The target is chloramphenicol acetyltransferase from Flavobacteriaceae.

Target sequence: MYKFKEIGDNVEIFEPISIIDESKLTIKSNVRLSEFTLISGGEGVYIGNYVHIANHVSIAGGGILVVEDFVGVCAGVRIITGSDDITGNGIPSPMVSDEFRSYYRSHVVLKKHSFIGTNVIIHPGVTIGEGAVVASGSLVTKDLEPWGIYMGSPARKVRGRNMDTIKAMEKEIYKKNNIIPSNFDDVLNK

Starting minibinder sequence: MSADDYSKVEILLMIMDGAIDGLLTEDEAEELVSKVEAGEDVNPEVRELVRKAEAHRAGRTPIKH

This is the structural model for those sequences.
Amino acid sequence: MYKFKEIGDNVEIFEPISIIDESKLTIKSNVRLSEFTLISGGEGVYIGNYVHIANHVSIAGGGILVVEDFVGVCAGVRIITGSDDITGNGIPSPMVSDEFRSYYRSHVVLKKHSFIGTNVIIHPGVTIGEGAVVASGSLVTKDLEPWGIYMGSPARKVRGRNMDTIKAMEKEIYKKNNIIPSNFDDVLNK
Amino acid sequence: MSADDYSKVEILLMIMDGAIDGLLTEDEAEELVSKVEAGEDVNPEVRELVRKAEAHRAGRTPIKH
């Protein structure tokens, strides 16, 4: 039995799954977390309404993850919220004491309606803009603008995405199912 | 169940979940969304997607909350 910081209604968790420090997880309603996914709580993981995280996803790095309402995360996605320094300022290994390490904790934000394709890698400090789509296999090293379709390593915008239907659907779903939209604006204290 | 049992929004959510689970390719999902938005008859596609989703869940028992 998991003891999450918060958990809403209609949350499905398919085992086996690895959830480390689950007291750091806030999970809203209508969420699916699928098999063989690793979620490390770090400095906090915040999952909004109508989020689907597929199998074999990893969320690690010790920082903060925000996943807003209606985000889809496909299989094999790597979300990295922090890192050891690799440029020579410390030994990048958790097997040595902290005095020999140089590492930072950051964040990743997946804004409402974003869609993260299979095997995408997202670097620490990245915000995926509202409605942005990241094609399978892409490497995201910088913020992505809202309502674009991105691909490549590193990811680049290849075309726009129409928002009108999605925004209309959002309003209908919230109204019909009496769902209070998630609000995680304060978790980063920017 | 058939497309007649679902609102347009419910169908669009099913398409998104299907894509995430690999039941539809990205191209198949995009085409199906376009048909739904255009008001085209998508009953065959919805029946097939529901069948795939049910098969995908078979033998999988989530912890529900």
């Amino acid at each position: 039995m998991y003891k999450f910081k918060e958990i809403g209604d209609n949350v499905e968790i398919f085992e086996p799954i690895s959830i480390i420090d689950e007291s750091k997880l806030t999970i809203k309603s209508n969420v699916r977390l699928s098999e063989f996914t690793l979620i490390s709580g770090g400095e906090g993981v915040y999952i909004g309404n109508y989020v689907h995280i597929a199998n074999h996803v990893s969320i690690a790095g010790g920082g903060i993850l925000v996943v807003e309402d209606f985000v889809g995360v496909c299989a094999g996605v790597r979300i990295i919220t922090g890192s050891d320094d690799i440029t020579g300022n410390g030994i990048p290994s958790p097997m040595v004491s902290d005095e020999f390490r140089s590492y930072y904790r950051s964040h990743v934000v997946l804004k409402k309606h974003s869609f993260i394709g299979t095997n995408v890698i997202i670097h620490p400090g990245v915000t995926i803009g509202e409605g942005a789509v990241v094609a399978s296999g892409s490497l995201v090293t910088k913020d992505l603008e809202p309502w674009g379709i991105y691909m490549g390593s590193p990811a680049r915008k290849v075309r726009g995405r129409n928002m009108d239907t999605i925004k209309a659907m959002e309003k209908e779903i919230y109204k019909k199912n009496n769902i209070i939209p998630s609000n995680f604006d304060d978790v980063l204290n920017k | 169940m058939s497309a007649d049992d679902y609102s347009k929004v419910e169908i669009l959510l099913m398409i998104m979940d299907g894509a995430i689970d690999g039941l539809l390719t990205e191209d198949e999902a995009e085409e199906l969304v376009s048909k739904v938005e255009a008001g085209e008859d998508v009953n065959p596609e919805v029946r097939e997607l529901v069948r795939k989703a049910e098969a995908h869940r078979a033998g999988r028992t989530p912890i529900k909350h």

All the structures and outcomes here come from computational prediction, and none has been measured in an experiment.

The first candidate changes the binder's arginine 60 to leucine and lysine 64 to phenylalanine. Arg60, in a loop after the third helix, rests against the target's Phe14 and forms a salt bridge with its Glu35, while Lys64 only grazes target Val11 and Glu12. Computed binding goes down, and the complex cannot be modelled with confidence. Leucine cannot pair with Glu35, which may be the problem, but either mutation could be responsible.

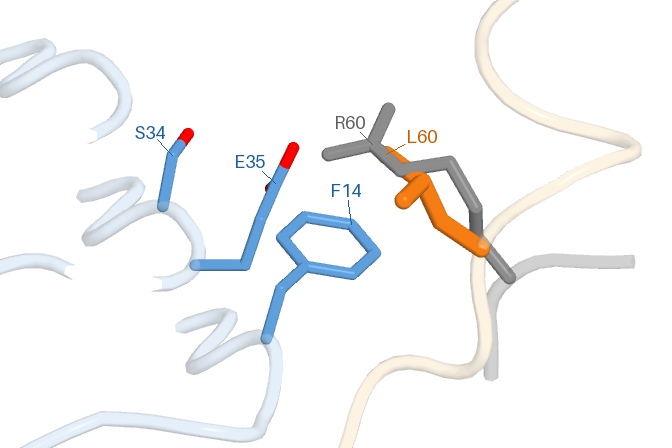
Arginine 60 to leucine beside target Phe14, Ser34 and Glu35, with the old side chain in gray, the new one in orange and target residues in blue. Only one of the repeated predictions is pictured each time, with dashes for its possible hydrogen bonds; the text follows the consensus of the predictions, so the two can differ.

Next comes proline 62 to aspartate, in the same loop, where the proline lies against the target's Glu12 and Phe14. The predicted effect is negative, with no reliable binding pose. Aspartate would bring a negative charge close to Glu12 and remove a rigid, nonpolar ring from Phe14, and both changes plausibly hurt.

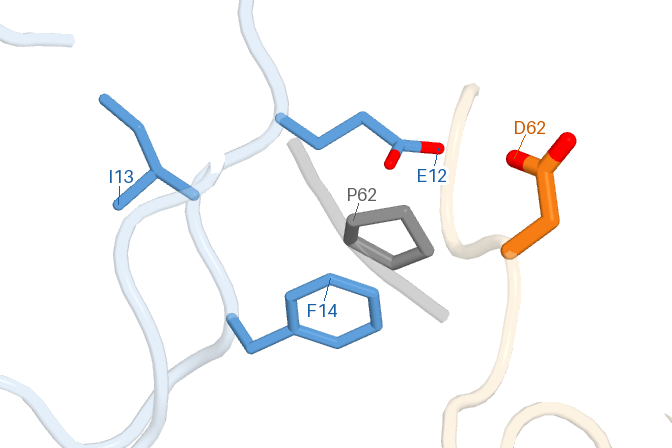
Proline 62 to aspartate, laid onto the earlier design's pose, near target Glu12, Ile13 and Phe14.

In the binder's first helix, a candidate combines aspartate 17 to isoleucine with isoleucine 20 to leucine. Asp17 sits against the target's His52 and hydrogen bonds to it, and Ile20 nestles among target His52, Ala54, Gly72, Cys74 and Phe115. The pair is expected to reduce affinity, and the placement of the binder becomes uncertain. Isoleucine cannot keep the hydrogen bond and leucine branches differently from the residue it replaces, so both are suspects.

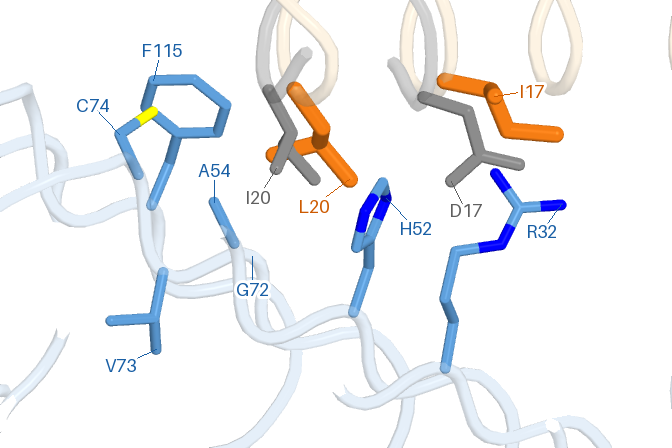
Aspartate 17 to isoleucine and isoleucine 20 to leucine, laid onto the earlier design's pose, with target residues including His52, Cys74 and Phe115.

Glutamate 37 to aspartate shortens a side chain in the binder's second helix that touches the target's Thr165. Predicted affinity stays about the same. Aspartate keeps both the charge and the contact with Thr165, so the extra length seems unimportant. The mutation is not kept.

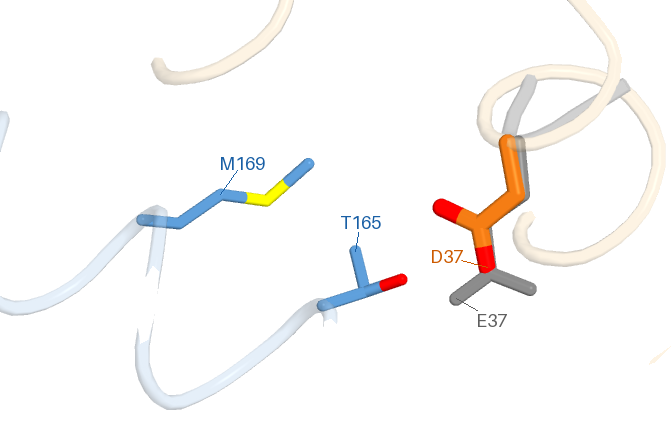
Glutamate 37 to aspartate beside target Thr165 and Met169.

Aspartate 17 to proline returns to the binder residue that hydrogen bonds to target His52. Computed binding goes down, and no dependable pose emerges. Like the isoleucine tried here, proline has no side-chain group to make that bond. It also lacks a backbone NH and may distort the first helix.

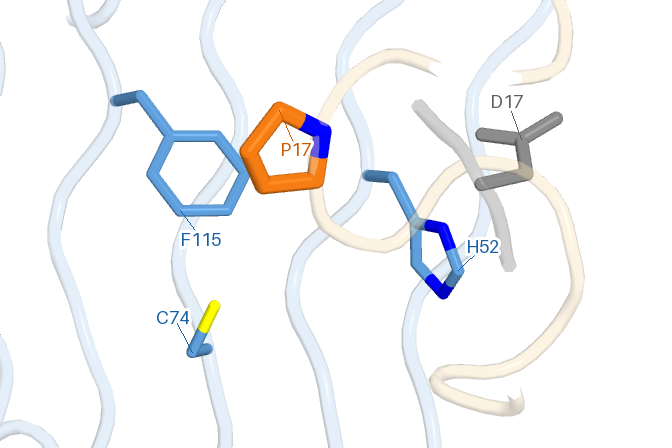
Aspartate 17 to proline, laid onto the earlier design's pose, near target His52, Cys74 and Phe115.

In the binder's third helix, arginine 57 becomes leucine. The arginine has mixed surroundings, forming a salt bridge with the target's Glu12 while sitting near the like charge of target Arg32. The predicted effect is neutral. Leucine settles against target Phe14, and elsewhere the binder's Met16 picks up target Phe115. The added packing and the relief from repulsion may just offset the lost salt bridge, and the starting design remains the best so far.

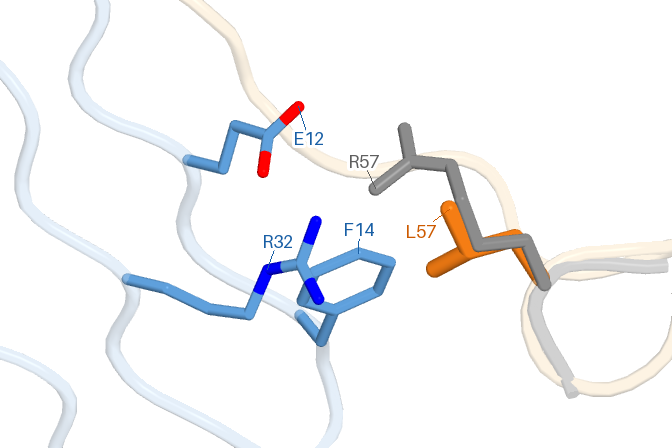
Arginine 57 to leucine among target Glu12, Phe14 and Arg32.

Glutamate 26 to arginine reverses a charge in the binder's second helix, where the glutamate hydrogen bonds to the target's Ser136. Predicted affinity decreases, and the modelled complex is no longer trustworthy. A long, positively charged side chain may be a poor match for this part of the target, but without a reliable pose the cause stays open.

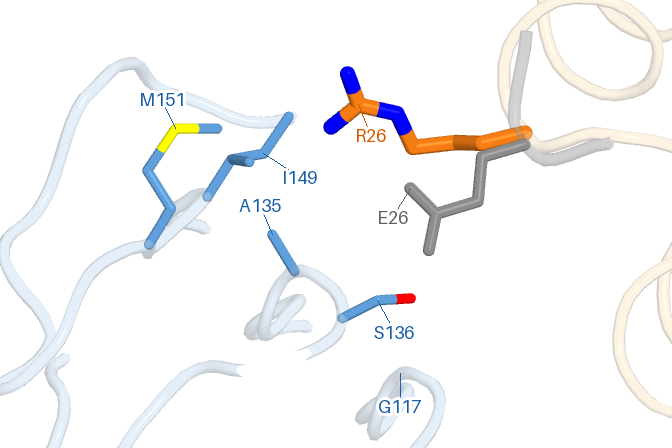
Glutamate 26 to arginine near target Ala135, Ser136, Ile149 and Met151.

Another candidate pairs arginine 57 to glutamate with lysine 64 to asparagine. The binder's Arg57 lies between target Glu12 and Arg32, and its Lys64 brushes target Val11 and Glu12. Computed binding is essentially unchanged. Glu57 now forms a salt bridge with Arg32, Asn64 makes the same faint contact as the lysine, and the binder's Arg60 ends up near the like charge of Arg32. Trading one charged partner for another appears to gain nothing overall, and neither mutation is kept.

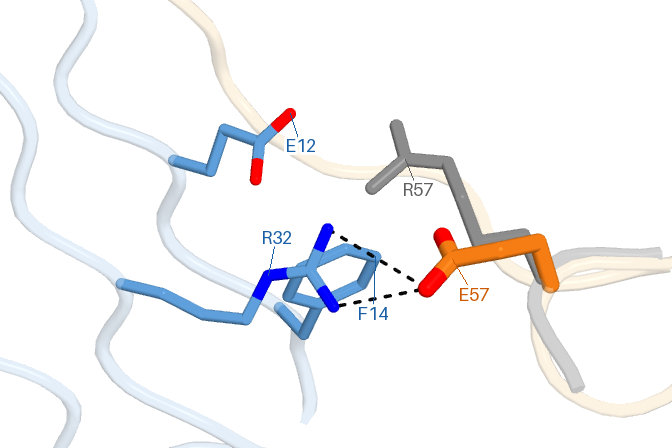
Arginine 57 to glutamate among target Glu12, Phe14 and Arg32.

Arginine 57 to tyrosine puts an aromatic ring in place of the binder side chain that pairs with target Glu12 and sits close to target Arg32. Predicted affinity increases sharply. Tyr57 lies against both Phe14 and Arg32 of the target and also hydrogen bonds to Arg32, although the binder's Asp21 loses its salt bridge to that arginine. Leucine offered packing here and glutamate a polar partner, so tyrosine probably succeeds by supplying both at once. This becomes the best design so far.

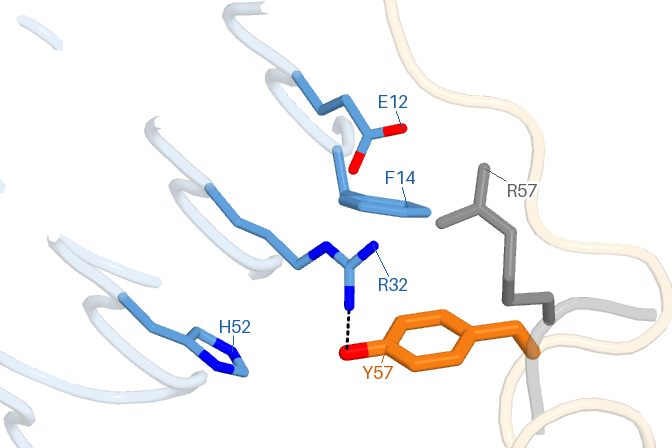
Arginine 57 to tyrosine with target Glu12, Phe14, Arg32 and His52.

With Tyr57 in place, a candidate adds glutamate 26 to methionine and lysine 64 to isoleucine. In this design the binder's Glu26 has no consistent target contact, while Lys64, in the short terminal strand, leans on target Glu12 and forms a salt bridge with it. The predicted effect is positive. Met26 reaches the target's Phe115, whereas Ile64 only skims target Asn10, Val11 and Glu12. A flexible, nonpolar methionine suits an aromatic neighbor, and isoleucine favors strand geometry, so either could contribute. Both mutations are carried forward in the new best design so far.

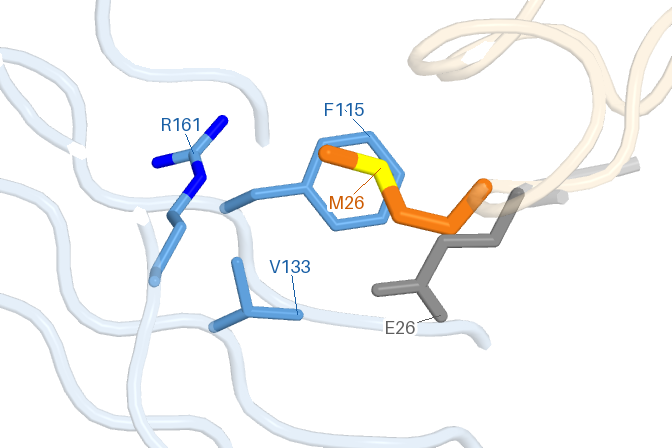
Glutamate 26 to methionine near target Phe115, Val133 and Arg161.

Proline 62 to glutamate alters the binder's loop where it still rests on target Glu12 and Phe14. Computed binding goes down steeply, and the binder finds no convincing pose. As with aspartate, an acid next to Glu12 and the loss of the proline ring are both plausible causes.

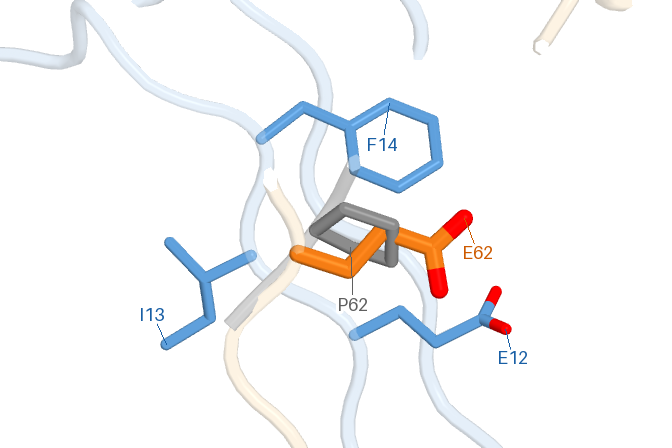
Proline 62 to glutamate beside target Glu12, Ile13 and Phe14.

Proline 62 to asparagine places an uncharged polar side chain at the same contact with target Glu12 and Phe14. This is expected to reduce affinity greatly. Yet Asn62 hydrogen bonds to Glu12 and still touches Phe14, the binder's Thr61 gains a backbone hydrogen bond with target Glu15, and its Glu37 reaches target Met169. These contacts do not explain the drop. Since a neutral replacement also fares poorly, proline's value may lie in holding the loop in shape.

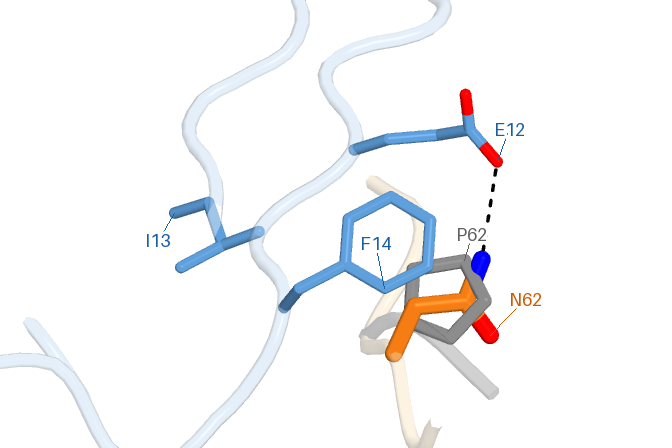
Proline 62 to asparagine beside target Glu12, Ile13 and Phe14.

Near the start of the binder's first helix, valine 9 becomes glutamate. The valine touches Ile173 and Lys176 on a helix of the target. Predicted affinity holds roughly steady. Glu9 keeps the contact with Ile173 and swaps the one with Lys176 for a hydrogen bond to target Asn177, apparently an even trade. Valine stays.

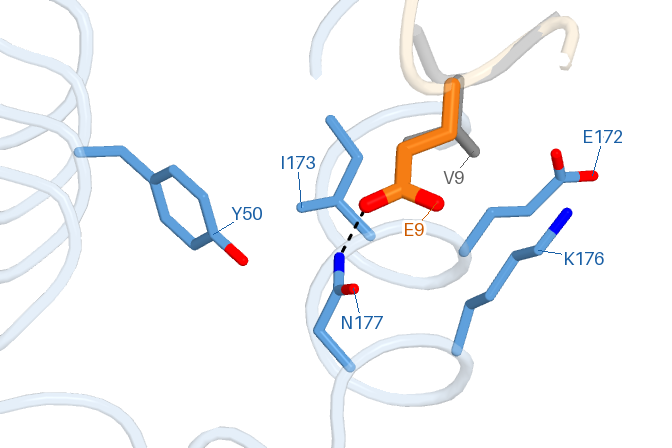
Valine 9 to glutamate near target Ile173, Lys176 and Asn177.

The next candidate takes methionine 26 back to glutamate and changes proline 62 to isoleucine. The binder's Met26 sits against target Phe115, and its Pro62 against target Glu12 and Phe14. The predicted effect is strongly negative, and the binding mode can no longer be assigned with confidence. The result fits the pattern of the other Pro62 replacements, but the methionine is lost too, so it does not show how isoleucine would fare alone.

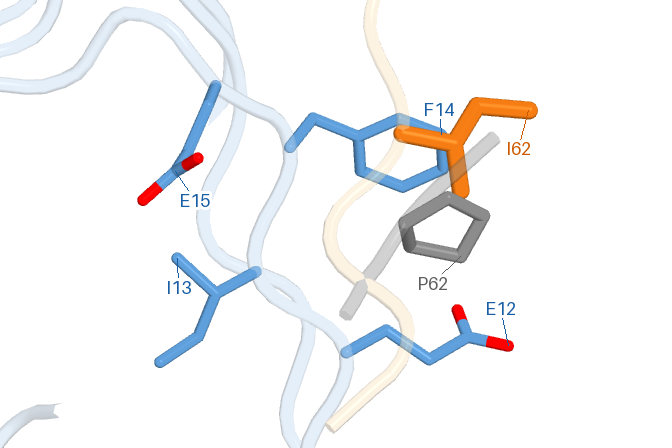
Proline 62 to isoleucine, laid onto the earlier design's pose, near target Glu12, Ile13, Phe14 and Glu15.

Isoleucine 20 to tyrosine comes together with glutamate 37 to glycine. The binder's Ile20 touches target His52, Gly72, Cys74 and Phe115, while its Glu37 touches target Thr165 and lies near the like charge of target Glu172. Computed binding goes down by a wide margin. Tyr20 hydrogen bonds to the backbone of target Phe70 but leaves Cys74, the binder's Asp17 no longer packs against His52, and Gly37 has only a glancing contact with target Met169. The large ring may crowd the site, and glycine may loosen the second helix, but the effects cannot be separated.

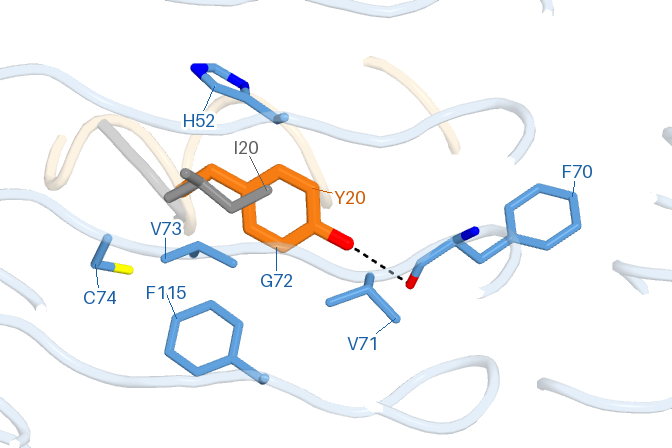
Isoleucine 20 to tyrosine among target His52, Phe70, Gly72, Cys74 and Phe115.

Isoleucine 20 to threonine changes only the binder residue seated among target His52, Gly72, Cys74 and Phe115. This mutation is expected to enhance affinity. Thr20 keeps His52, Gly72 and Cys74 and lets go of Phe115, so no new contact accounts for the gain. Threonine branches at the same carbon as isoleucine but is smaller and more polar, which may fit better beside the histidine. It joins the best design so far.

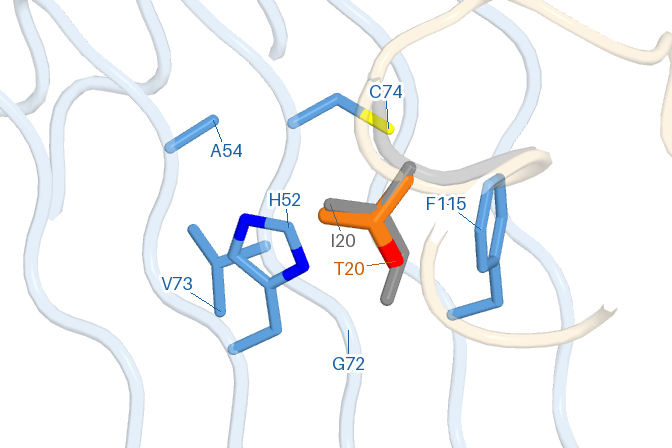
Isoleucine 20 to threonine among target His52, Gly72, Cys74 and Phe115.

Glutamate 30 to arginine flips a charge in the binder's second helix, where the glutamate forms a salt bridge with the target's Arg161. Predicted affinity decreases. The salt bridge disappears and Arg30 sits near target Arg159, so attraction has probably given way to repulsion. The glutamate is retained.

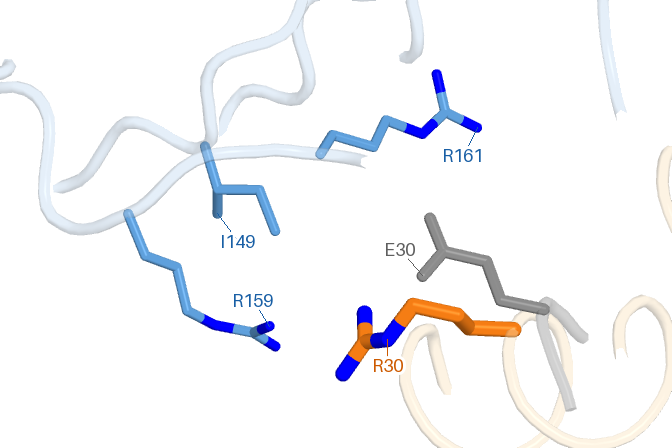
Glutamate 30 to arginine near target Ile149, Arg159 and Arg161.

The best design overall carries isoleucine 20 to threonine, glutamate 26 to methionine, arginine 57 to tyrosine and lysine 64 to isoleucine. Its predicted binding is far stronger than that of the starting design, and its interface is modelled with confidence.

Final sequence: MSADDYSKVEILLMIMDGATDGLLTMDEAEELVSKVEAGEDVNPEVRELVRKAEAHYAGRTPIIH

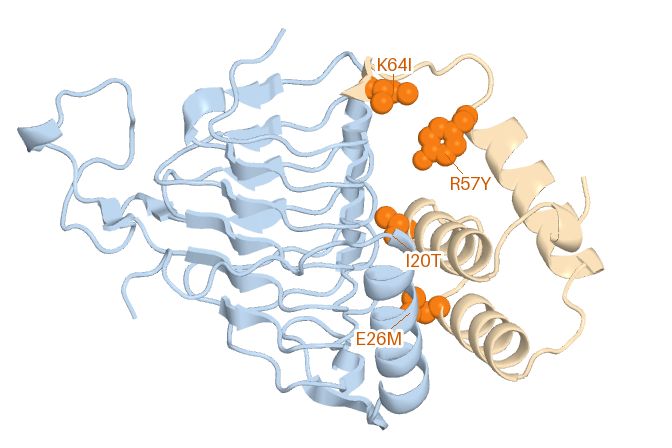
The whole final complex, with the target in pale blue, the binder in pale orange and the side chains that differ from the start as orange spheres.

Against this target, the predictions favor a tyrosine at binder position 57, where it can both pack and hydrogen bond at the target's Phe14 and Arg32. Beside it they favor the original loop, with Pro62 on target Glu12 and Phe14 and, less certainly, Arg60 paired with target Glu35. The loop leads into a strand whose residues 63 and 65 make backbone hydrogen bonds with the target, while the side chain at 64 has little contact in the final model.

Around the target's His52, the predictions favor a hydrogen-bonding aspartate at binder position 17 and a small, branched threonine at 20. Methionine at 26 covers target Phe115 and Val133, though its benefit is seen only together with Ile64. The target's Arg159 and Arg161 call for acids, supplied by the binder's Asp27 and Glu30. Nonpolar binder residues, including Leu12, Leu13 and Val33, cover the target helix bearing Met169 and Ile173, where binder position 9 tolerates glutamate and 37 tolerates aspartate.

The changes the predictions disfavor are replacing the binder's Pro62, putting proline at 17, placing arginine at 26 or 30, and probably adding bulk at 20.